The target is a four helix bundle protein from Bacteroidota, and the binder is a minibinder of 72 residues.

Target sequence: MNNEQMSNNIILDKTYSFAVLMVRRSQKLVSEKKEYVLSKQILRSGTSIGANTEEAVGGISKKDFIAKLSIAYKEARETKYWLRILKDTGYISENEFQKYYTQSLILQEAIYKRECQTTKHI

Starting binder, the first reference: GLAGFIEAIEEYKPYRDAVLANPNSSEISKRLATEVYPSLKKLGETLKTEEDADEVADQTYEIVMLIAADPQ

This is the structural model for those sequences.
Amino acid sequence: MNNEQMSNNIILDKTYSFAVLMVRRSQKLVSEKKEYVLSKQILRSGTSIGANTEEAVGGISKKDFIAKLSIAYKEARETKYWLRILKDTGYISENEFQKYYTQSLILQEAIYKRECQTTKHI
Amino acid sequence: GLAGFIEAIEEYKPYRDAVLANPNSSEISKRLATEVYPSLKKLGETLKTEEDADEVADQTYEIVMLIAADPQ
């Protein structure tokens, strides 16, 4: 397995794990906080990071790969936005915020790096 | 564990310092140093149990190493 395949596999694995975490935290917002609006927003954006990464890796061209990773990048930025709102409105604790926010941030940066690496070879 | 996560953050610190000292560092290296490292440090400060630290390490370490891997 070459370095590009290794990097893609790591990103796929960790974006999937993050998606599962977002599902569980969305469920907790609904069940414990009765929050039904922001929970749907973060669920959508948080799971879309991995969904778009899957589409990127499954695509047939470098141009399609870059386009899908750009979407995944934007979803990671959006997820961080919802997390800031949830923290600032008291729906999640500072500790929960740091855990989710840091994970979304590092996924964002890993996706950005993969996008940049692929752009250099177009 | 908690001790392992703290050690990993300390291992990363010299990399961050070198990037900040070098004006020719890549954009990704600068973002790692200025955005990612502070976030990881804050995350480490919030960890209270070995189980939480292990979970966080499993989710973060390989990605951070992937971002930090040279080069350009």
């Amino acid at each position: 397995m070459n370095n590009e395949q290794m990097s893609n596999n790591i990103i796929l694995d960790k974006t999937y794990s993050f998606a599962v975490l977002m599902v569980r935290r969305s469920q907790k917002l609904v069940s414990e906080k009765k929050e039904y609006v922001l929970s749907k927003q973060i669920l959508r954006s948080g799971t879309s990071i991995g969904a778009n990464t899957e589409e990127a890796v499954g695509g047939i061209s470098k141009k399609d790969f870059i386009a899908k990773l750009s979407i995944a990048y934007k979803e990671a930025r959006e997820t961080k936005y919802w997390l800031r709102i949830l923290k600032d409105t008291g729906y999640i604790s500072e500790n929960e915020f740091q855990k989710y926010y840091t994970q979304s941030l590092i996924l964002q940066e890993a996706i950005y790096k993969r996008e940049c690496q692929t752009t250099k070879h177009i | 564990g908690l001790a392992g996560f703290i050690e990993a953050i300390e291992e990363y610190k010299p990399y961050r310092d070198a990037v900040l000292a070098n004006p020719n560092s890549s954009e990704i290296s600068k973002r790692l140093a200025t955005e990612v490292y502070p976030s990881l440090k804050k995350l480490g400060e919030t960890l209270k149990t070995e189980e939480d630290a292990d979970e966080v390490a499993d989710q973060t370490y390989e990605i951070v190493m992937l971002i930090a891997a040279d080069p350009q």

Whether a mutant binds is forecast here from modelled complexes of target and binder, and the structures are modelled too; nothing was measured.

The first mutant combined R31H, L43K and E62D. In the reference, Arg31 on binder helix 2 hydrogen-bonded to target Tyr73 and paired with target Glu109. Leu43, further along that helix, lay against target Gln98, Lys99 and Thr102, while Glu62 on helix 3 formed a salt bridge with target Lys14. The three edits together were predicted to be very harmful, and the reference was kept. The binder shifted on the target: His31 only grazed target Leu105, and Lys43 touched nothing lastingly, although Asp62 still paired with Lys14. Lysine at 43 probably suited the spot poorly because it put a positive charge near target Lys99.

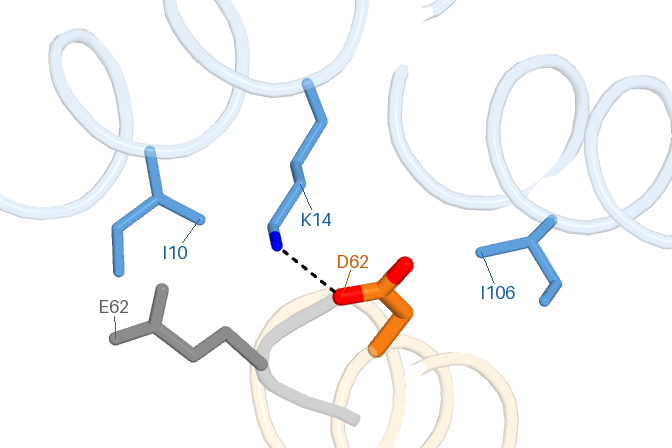
E62D near target Ile10, Lys14 and Ile106, with the old side chain in gray, the new one in orange and the target's residues in blue. Each close-up shows one of several predicted models, with close polar atoms joined by dashes; the text follows the consensus of the predictions, so the two can differ.

The next mutant carried L43F, E62I and L66W. Leu43 and Glu62 had the contacts just described; Leu66, on helix 3, rested on target Ser7 and Ile10. This mutant ranked lower than the reference and was dropped. Trp66 actually gained neighbors, including target Ile11, Ala110 and Arg114, and Phe43 kept Lys99 and Thr102. Ile62, however, lost all steady contact. One likely cost was that isoleucine has no charge to offer target Lys14; the added contacts of the tryptophan did not make up the difference.

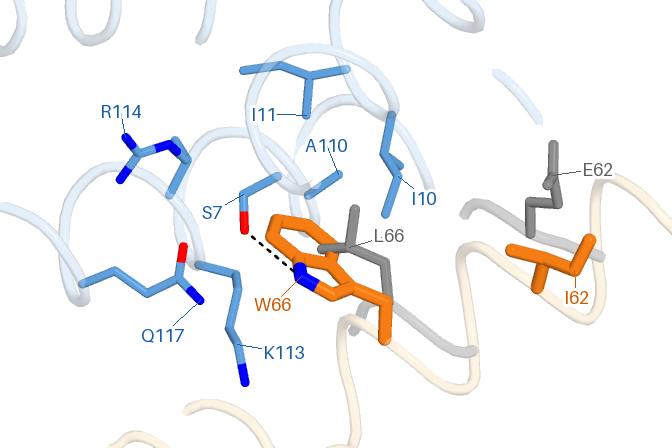
L66W and E62I, with target Ser7, Ile10, Ile11, Ala110, Lys113, Arg114 and Gln117.

L43H, Q59Y and I67V were then tried on the same reference. Gln59 on helix 3 touched target Gln103, and Ile67 on that helix lay against target Ile106, Glu109 and Ala110, its backbone hydrogen-bonding to target Lys113. By the model, the mutant was far less likely to bind, so the reference stood. The binder could not be placed reliably, so no new contacts can be read. Histidine at 43 is more polar than leucine, which may have weakened the oily contact there, but the three edits cannot be separated.

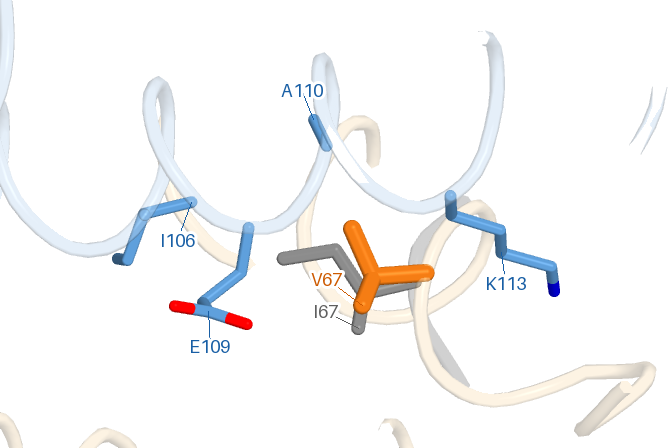
I67V, with target Ile106, Glu109, Ala110 and Lys113.

Another mutant made three small changes among oily residues: L43I, L66V and I67V. All three positions contacted the target in the reference, as described above. Predicted affinity fell sharply, and the edits were discarded. Ile43 lost target Lys99, and Val67 lost target Ile106 while keeping Glu109, Ala110 and the backbone bond to Lys113. Val66 still touched Ser7 and Ile10. Nearby, binder Ile63 let go of target Ile10. The shorter valines probably filled the helix 3 contact less well.

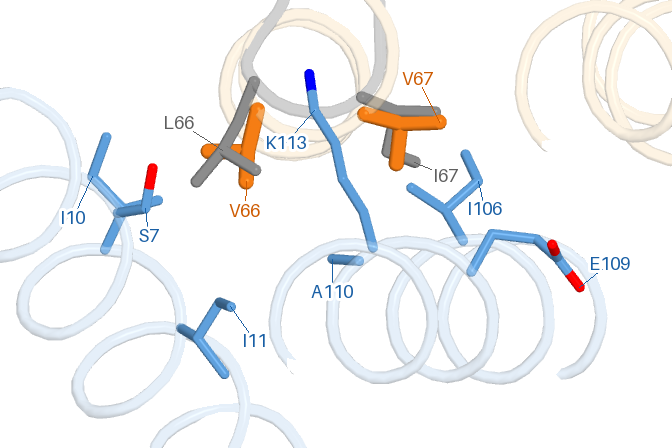
I67V and L66V, with target Ser7, Ile10, Ile11, Ile106, Glu109, Ala110 and Lys113.

The following mutant held D58R, Q59A and I67F. Asp58, on helix 3, hydrogen-bonded to target Lys14 through its backbone; Gln59 and Ile67 were as before. The predicted effect was negative, and the reference did not change. Arg58 kept the backbone bond and Ala59 still met Gln103. Phe67 lost Ile106 and the backbone bond to Lys113, and neighboring Ile63 lost target Ile10, Ile11 and Leu107. A new salt bridge from binder Asp70 to Lys113 did not compensate. The larger ring at 67 may have crowded its neighbors.

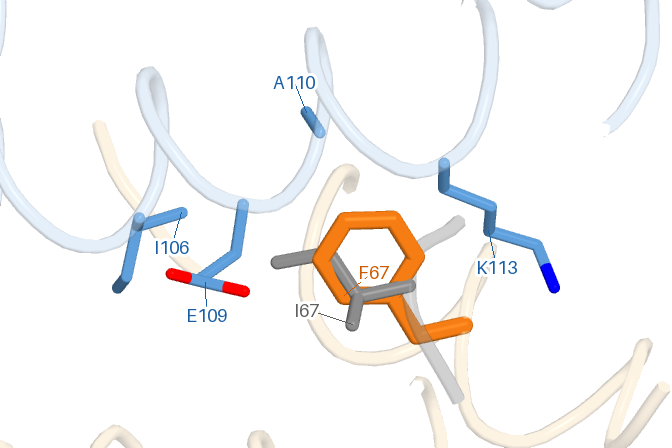
I67F, with target Ile106, Glu109, Ala110 and Lys113.

V36Y, S39Y and E62W brought in three large aromatics. On helix 2, Val36 lay against target Glu109 and Ser39 hydrogen-bonded to target Thr102 through both side chain and backbone; Glu62 paired with Lys14. This mutant ranked much lower than the reference, which was retained. The whole binder moved. Tyr36 met Thr102, Tyr39 met Gln98 without the serine's hydrogen bonds, and Trp62 spread over Ile10, Lys14, Ile106, Leu107 and Ala110. The likeliest reason is bulk: the side chains were too large for the original fit.

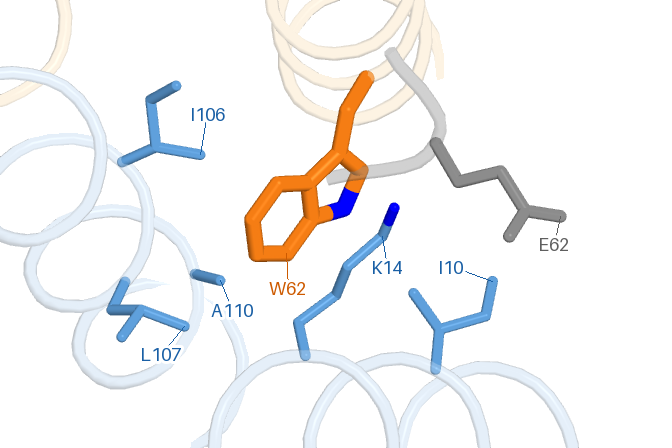
E62W, with target Ile10, Lys14, Ile106, Leu107 and Ala110.

E27K, V36A and T46D all fell on helix 2. Glu27 made only slight contact with target Tyr112, Val36 lay against Glu109, and Thr46 touched target Asn95 and Gln98. The combination was predicted to be very harmful and went no further. With no dependable placement of the binder, the model gives no replacement contacts to compare. An acid at 46 might be disfavored near target Glu94, next to Asn95 in sequence, but that is only a possibility.

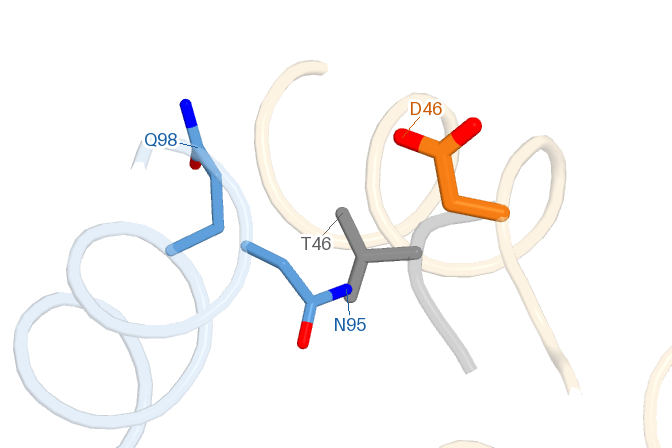
T46D, with target Asn95 and Gln98.

Next came R31E, V36K and Q72R. Arg31 had its bonds to target Tyr73 and Glu109, Val36 its contact with Glu109, and Gln72, in the tail, a slight touch on target Lys120. The model put this mutant far below the reference, and none of its edits were kept. Glu31 found new partners, a salt bridge with target Lys80 and a hydrogen bond to Tyr101, but only after the binder had shifted. Lys36 had no lasting contact. A negative charge at 31 would probably have been repelled by Glu109 in the old arrangement.

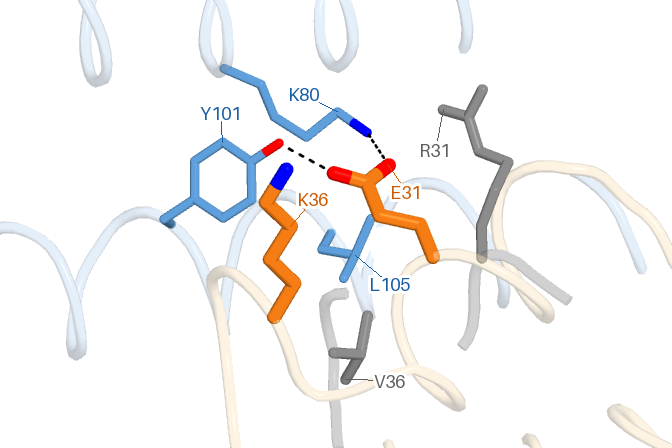
R31E and V36K, with the old binder laid onto the new pose and target Lys80, Tyr101 and Leu105 drawn.

L43Q, I67L and A69K were combined next. Leu43 and Ile67 were in their usual contacts, and Ala69, near the end of helix 3, hydrogen-bonded to target Lys113 through its backbone. Predicted affinity dropped by a large margin, leaving the reference in place. No trustworthy position emerged for the binder. Lysine at 69 would add a positive charge close to Lys113, a plausible source of repulsion, though its share of the loss is unknown.

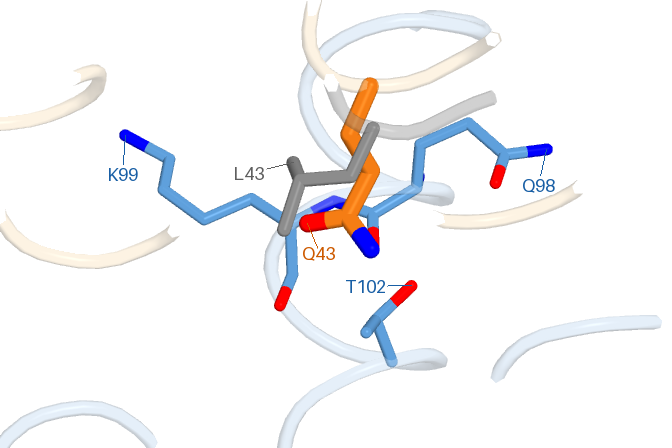
L43Q laid onto the earlier design's pose, with target Gln98, Lys99 and Thr102.

The mutant with L40F, L43K and D58E changed two leucines on helix 2 that both touched target Thr102, Leu43 also reaching Gln98 and Lys99. Asp58 held Lys14 through its backbone. Binding was judged much less likely than for the reference, so the edits were not adopted. Again the binder's placement was too uncertain to read contacts. Lysine at 43 once more set a positive charge near Lys99, which may have hurt; D58E kept the charge and added only length.

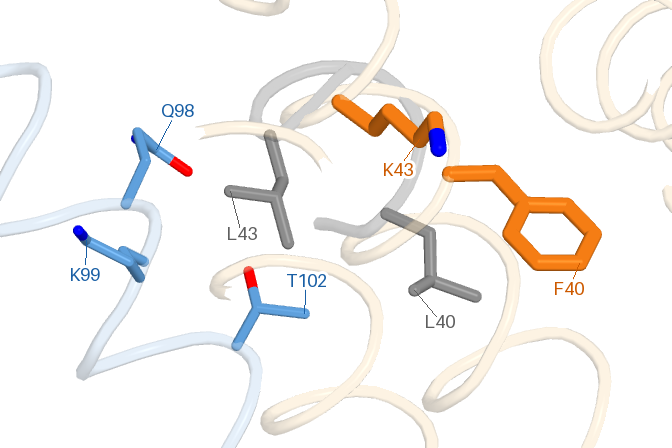
L43K and L40F laid onto the earlier design's pose, with target Gln98, Lys99 and Thr102.

L32F, L40M and V56I followed. Leu32 on helix 2 and Val56 on helix 3 had no steady contact with the target, while Leu40 lay against Thr102. This mutant ranked higher and became the new reference, carrying all three edits forward. The edited residues themselves gained little: Phe32 still had no lasting contact, Met40 only brushed Thr102, and Ile56 lightly met target Lys99 and Gln103. Elsewhere, binder Glu50 hydrogen-bonded to Asn95 and Leu47 touched Lys99, while Ile63 lost Ile10. These contacts do not clearly explain the gain.

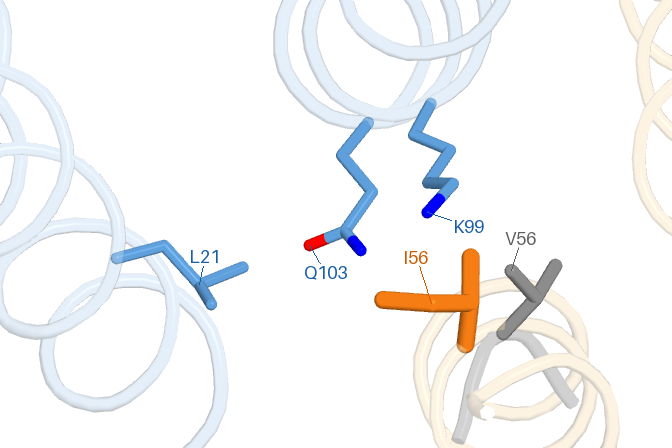
V56I, with target Leu21, Lys99 and Gln103.

On that reference, I28L, V36A and E62D were tried. Ile28, early in helix 2, touched target Tyr112, Lys113 and Cys116; Val36 met Leu105 and Glu109; Glu62 paired with Lys14. The edits were predicted to be helpful together, and all three joined the reference. Leu28 now lay against Tyr73 and Tyr112, Ala36 kept Leu105, and Asp62 came only lightly near Ile10 and Lys14. Binder Arg31 lost its bonds to Tyr73 and Glu109, but Tyr12 on helix 1 gained a hydrogen bond to Glu109, and Ser26 one to Tyr112. Those new polar contacts may have offset the loss.

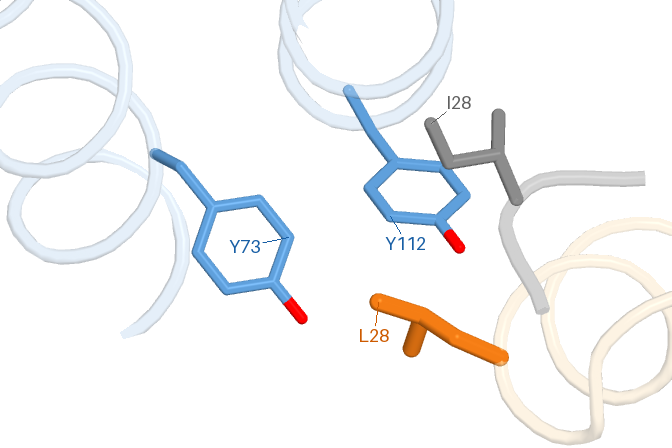
I28L, with the old binder laid onto the new pose and target Tyr73 and Tyr112 drawn.

The next mutant joined Y12N, F32W and L66H. Tyr12 bonded to Glu109. Phe32 by now sat among target Tyr73, Leu105, Gln108, Glu109 and Tyr112, and Leu66 touched Ser7, Ile10 and Ile11. It was predicted to be much worse than the reference, which was unchanged. Asn12 and Trp32 lost steady contact, and His66 kept only Ile10 beside a backbone bond to Lys113. Arg31 recovered its bond to Tyr73, without rescuing the design. Tryptophan was perhaps too large for the place phenylalanine filled.

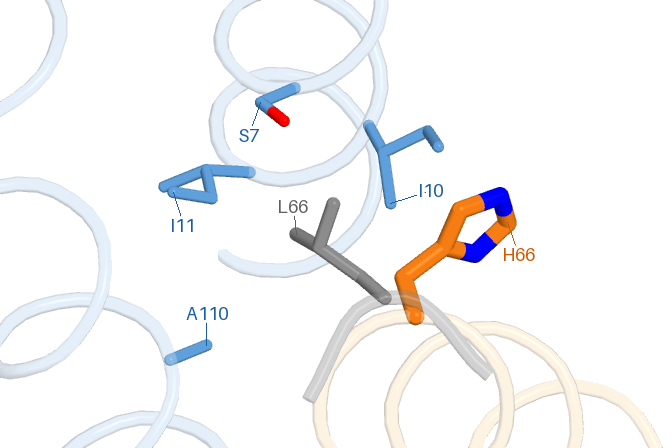
L66H, with target Ser7, Ile10, Ile11 and Ala110.

M40V, E55Q and Q72E came next. Met40 now lay against Thr102; Glu55 on helix 3 made slight contact with target Leu21 and Lys99, and Gln72 with Lys113 and Lys120. The predicted effect was negative, and the reference kept its methionine, glutamate and glutamine. Val40 only skimmed Thr102 and Ile106, and the other two new residues had no lasting contact. Tyr12 lost Glu109 as Arg31 regained it. Valine's shorter side chain probably reached Thr102 less well.

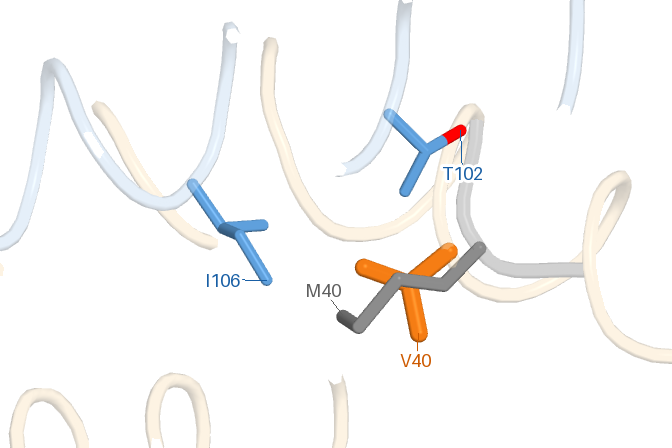
M40V, with target Thr102 and Ile106.

E35L, D58S and L66Q were then combined. Glu35 on helix 2 hydrogen-bonded to target Tyr101 and touched Leu105; Asp58 held Lys14 through its backbone, and Leu66 met Ser7, Ile10 and Ile11. By the model this mutant was far less likely to bind, and it was set aside. The binder's position could not be resolved with confidence. Glutamine at 66 would place a polar group against two isoleucines, a probable mismatch, while leucine at 35 could not replace the side-chain hydrogen bond.

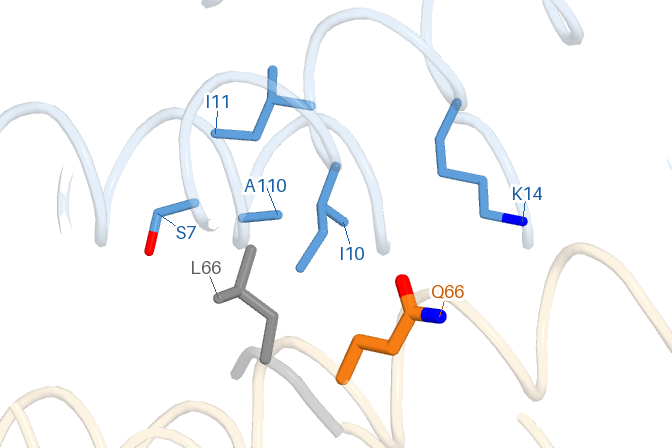
L66Q, with target Ser7, Ile10, Ile11, Lys14 and Ala110.

F32L, E55I and L66W formed another mutant. Phe32 had its wide set of contacts around Tyr73 and Tyr112, Glu55 its slight ones, and Leu66 its place by Ser7, Ile10 and Ile11. Predicted affinity fell steeply, so the reference was left as it was. Leu32 kept only Glu109, and Ile55 met nothing steadily. Trp66 again collected extra contacts, including Ala110, Lys113 and Arg114, yet these did not bring a better ranking. Losing the ring at 32 is a likely part of the cost.

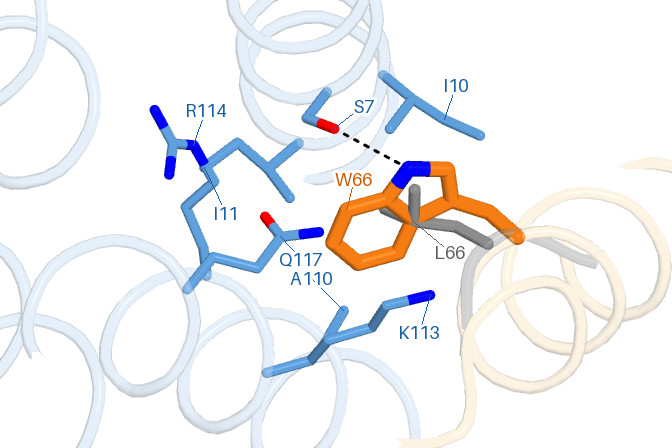
L66W, with target Ser7, Ile10, Ile11, Ala110, Lys113, Arg114 and Gln117.

L28G, A36L and D70A were introduced together. Leu28 lay on Tyr73 and Tyr112, Ala36 on Leu105, and Asp70, after helix 3, bonded to Lys113 through its backbone and also hydrogen-bonded to target Gln117. The mutant ranked far lower, and the reference persisted. No reliable placement was found. Glycine has no side chain to cover the two tyrosines, which probably mattered, though the other edits may have contributed.

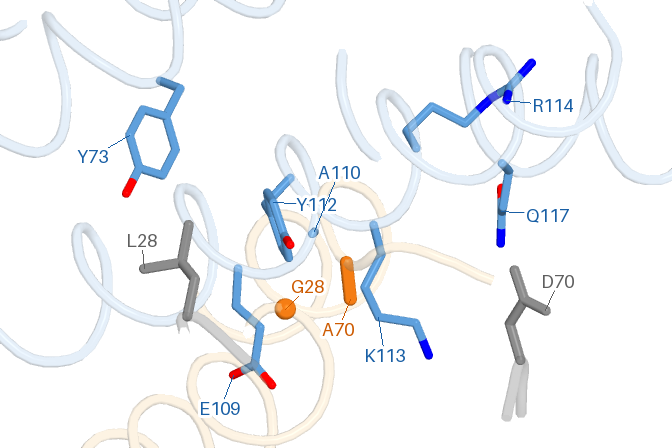
D70A and L28G laid onto the earlier design's pose, with target Tyr73, Glu109, Ala110, Tyr112, Lys113, Arg114 and Gln117.

Y12G, S29P and F32L were tested next. Tyr12 bonded to Glu109, Ser29 on helix 2 made slight contact with Tyr112, and Phe32 held its cluster of target residues. The set was predicted to be strongly harmful and was rejected. Gly12 and Pro29 had no steady contact, and Leu32 again retained only Glu109. Binder Arg31 recovered its salt bridge with Glu109, but Glu35 lost Tyr101 and Leu105. Leucine is smaller than phenylalanine and lacks its ring, which fits the lost contacts at 32.

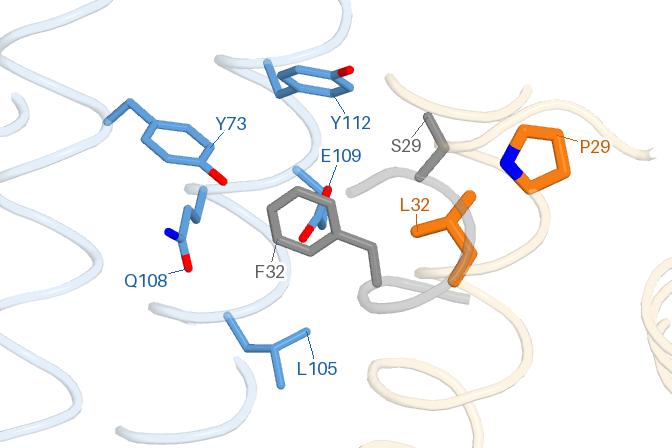
F32L and S29P, with target Tyr73, Leu105, Gln108, Glu109 and Tyr112.

Y15R, E55M and D62I made up another mutant. Tyr15 on helix 1 lightly touched Glu109 and Lys113, Glu55 lightly touched Leu21 and Lys99, and Asp62 sat near Ile10 and Lys14. Binding was predicted to be much less likely, and the reference was not altered. Arg15 and Met55 had no steady contact. Ile62 did lie against Lys14, but it had swapped an acid for an uncharged side chain beside a lysine, a plausible disadvantage.

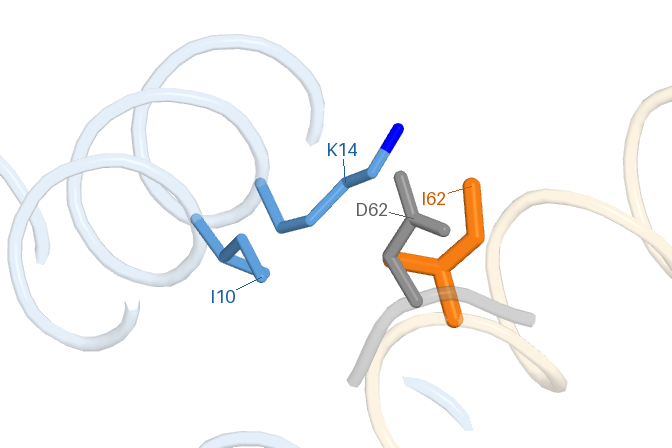
D62I, with target Ile10 and Lys14.

The best design overall was therefore the reference with I28L, L32F, V36A, L40M, V56I and E62D, predicted to be far better than the start.

Final binder: GLAGFIEAIEEYKPYRDAVLANPNSSELSKRFATEAYPSMKKLGETLKTEEDADEIADQTYDIVMLIAADPQ

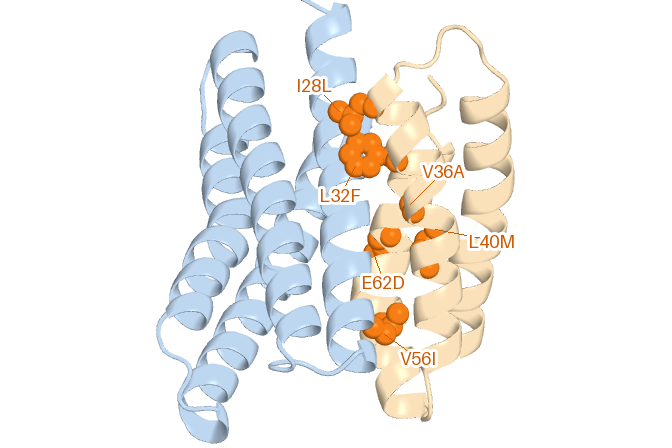
The whole final complex, with the target in pale blue, the binder in pale orange and the side chains that differ from the start as orange spheres.

The predictions favor a binder that lays helices 2 and 3 along the target's helices, with helix 1 adding a contact at Glu109. On helix 2, position 28 favors leucine against Tyr73 and Tyr112, and position 32 favors phenylalanine: leucine and tryptophan there both lost contacts in mutants that ranked far lower. Alanine suits 36 in the final setting. Methionine at 40 and leucine at 43 serve the stretch around Thr102; every replacement of Leu43 came in a losing set, so keeping it is prudent but not proven. Ser39 and Glu35 offer hydrogen bonds to Thr102 and Tyr101 worth preserving.

On helix 3, Ile63, Leu66 and Ile67 form the oily center against Ile10, Ile11, Ile106 and Ala110. Smaller, larger and more polar replacements at 66, and other oily ones at 67, all appeared in mutants that ranked lower. An acid at 62 looks preferable to isoleucine or tryptophan near Lys14, and aspartate was part of one gain and one loss. Asp70 is worth keeping for its contacts with Lys113 and Gln117.

What to avoid, on this evidence, is added positive charge near Lys99 or Lys113, a negative charge at 31 facing Glu109, and bulk that shifts the binder. Extra contacts alone are a poor guide, as tryptophan at 66 showed twice. Since every mutant changed three residues, these remain expectations about combinations, best tested one edit at a time.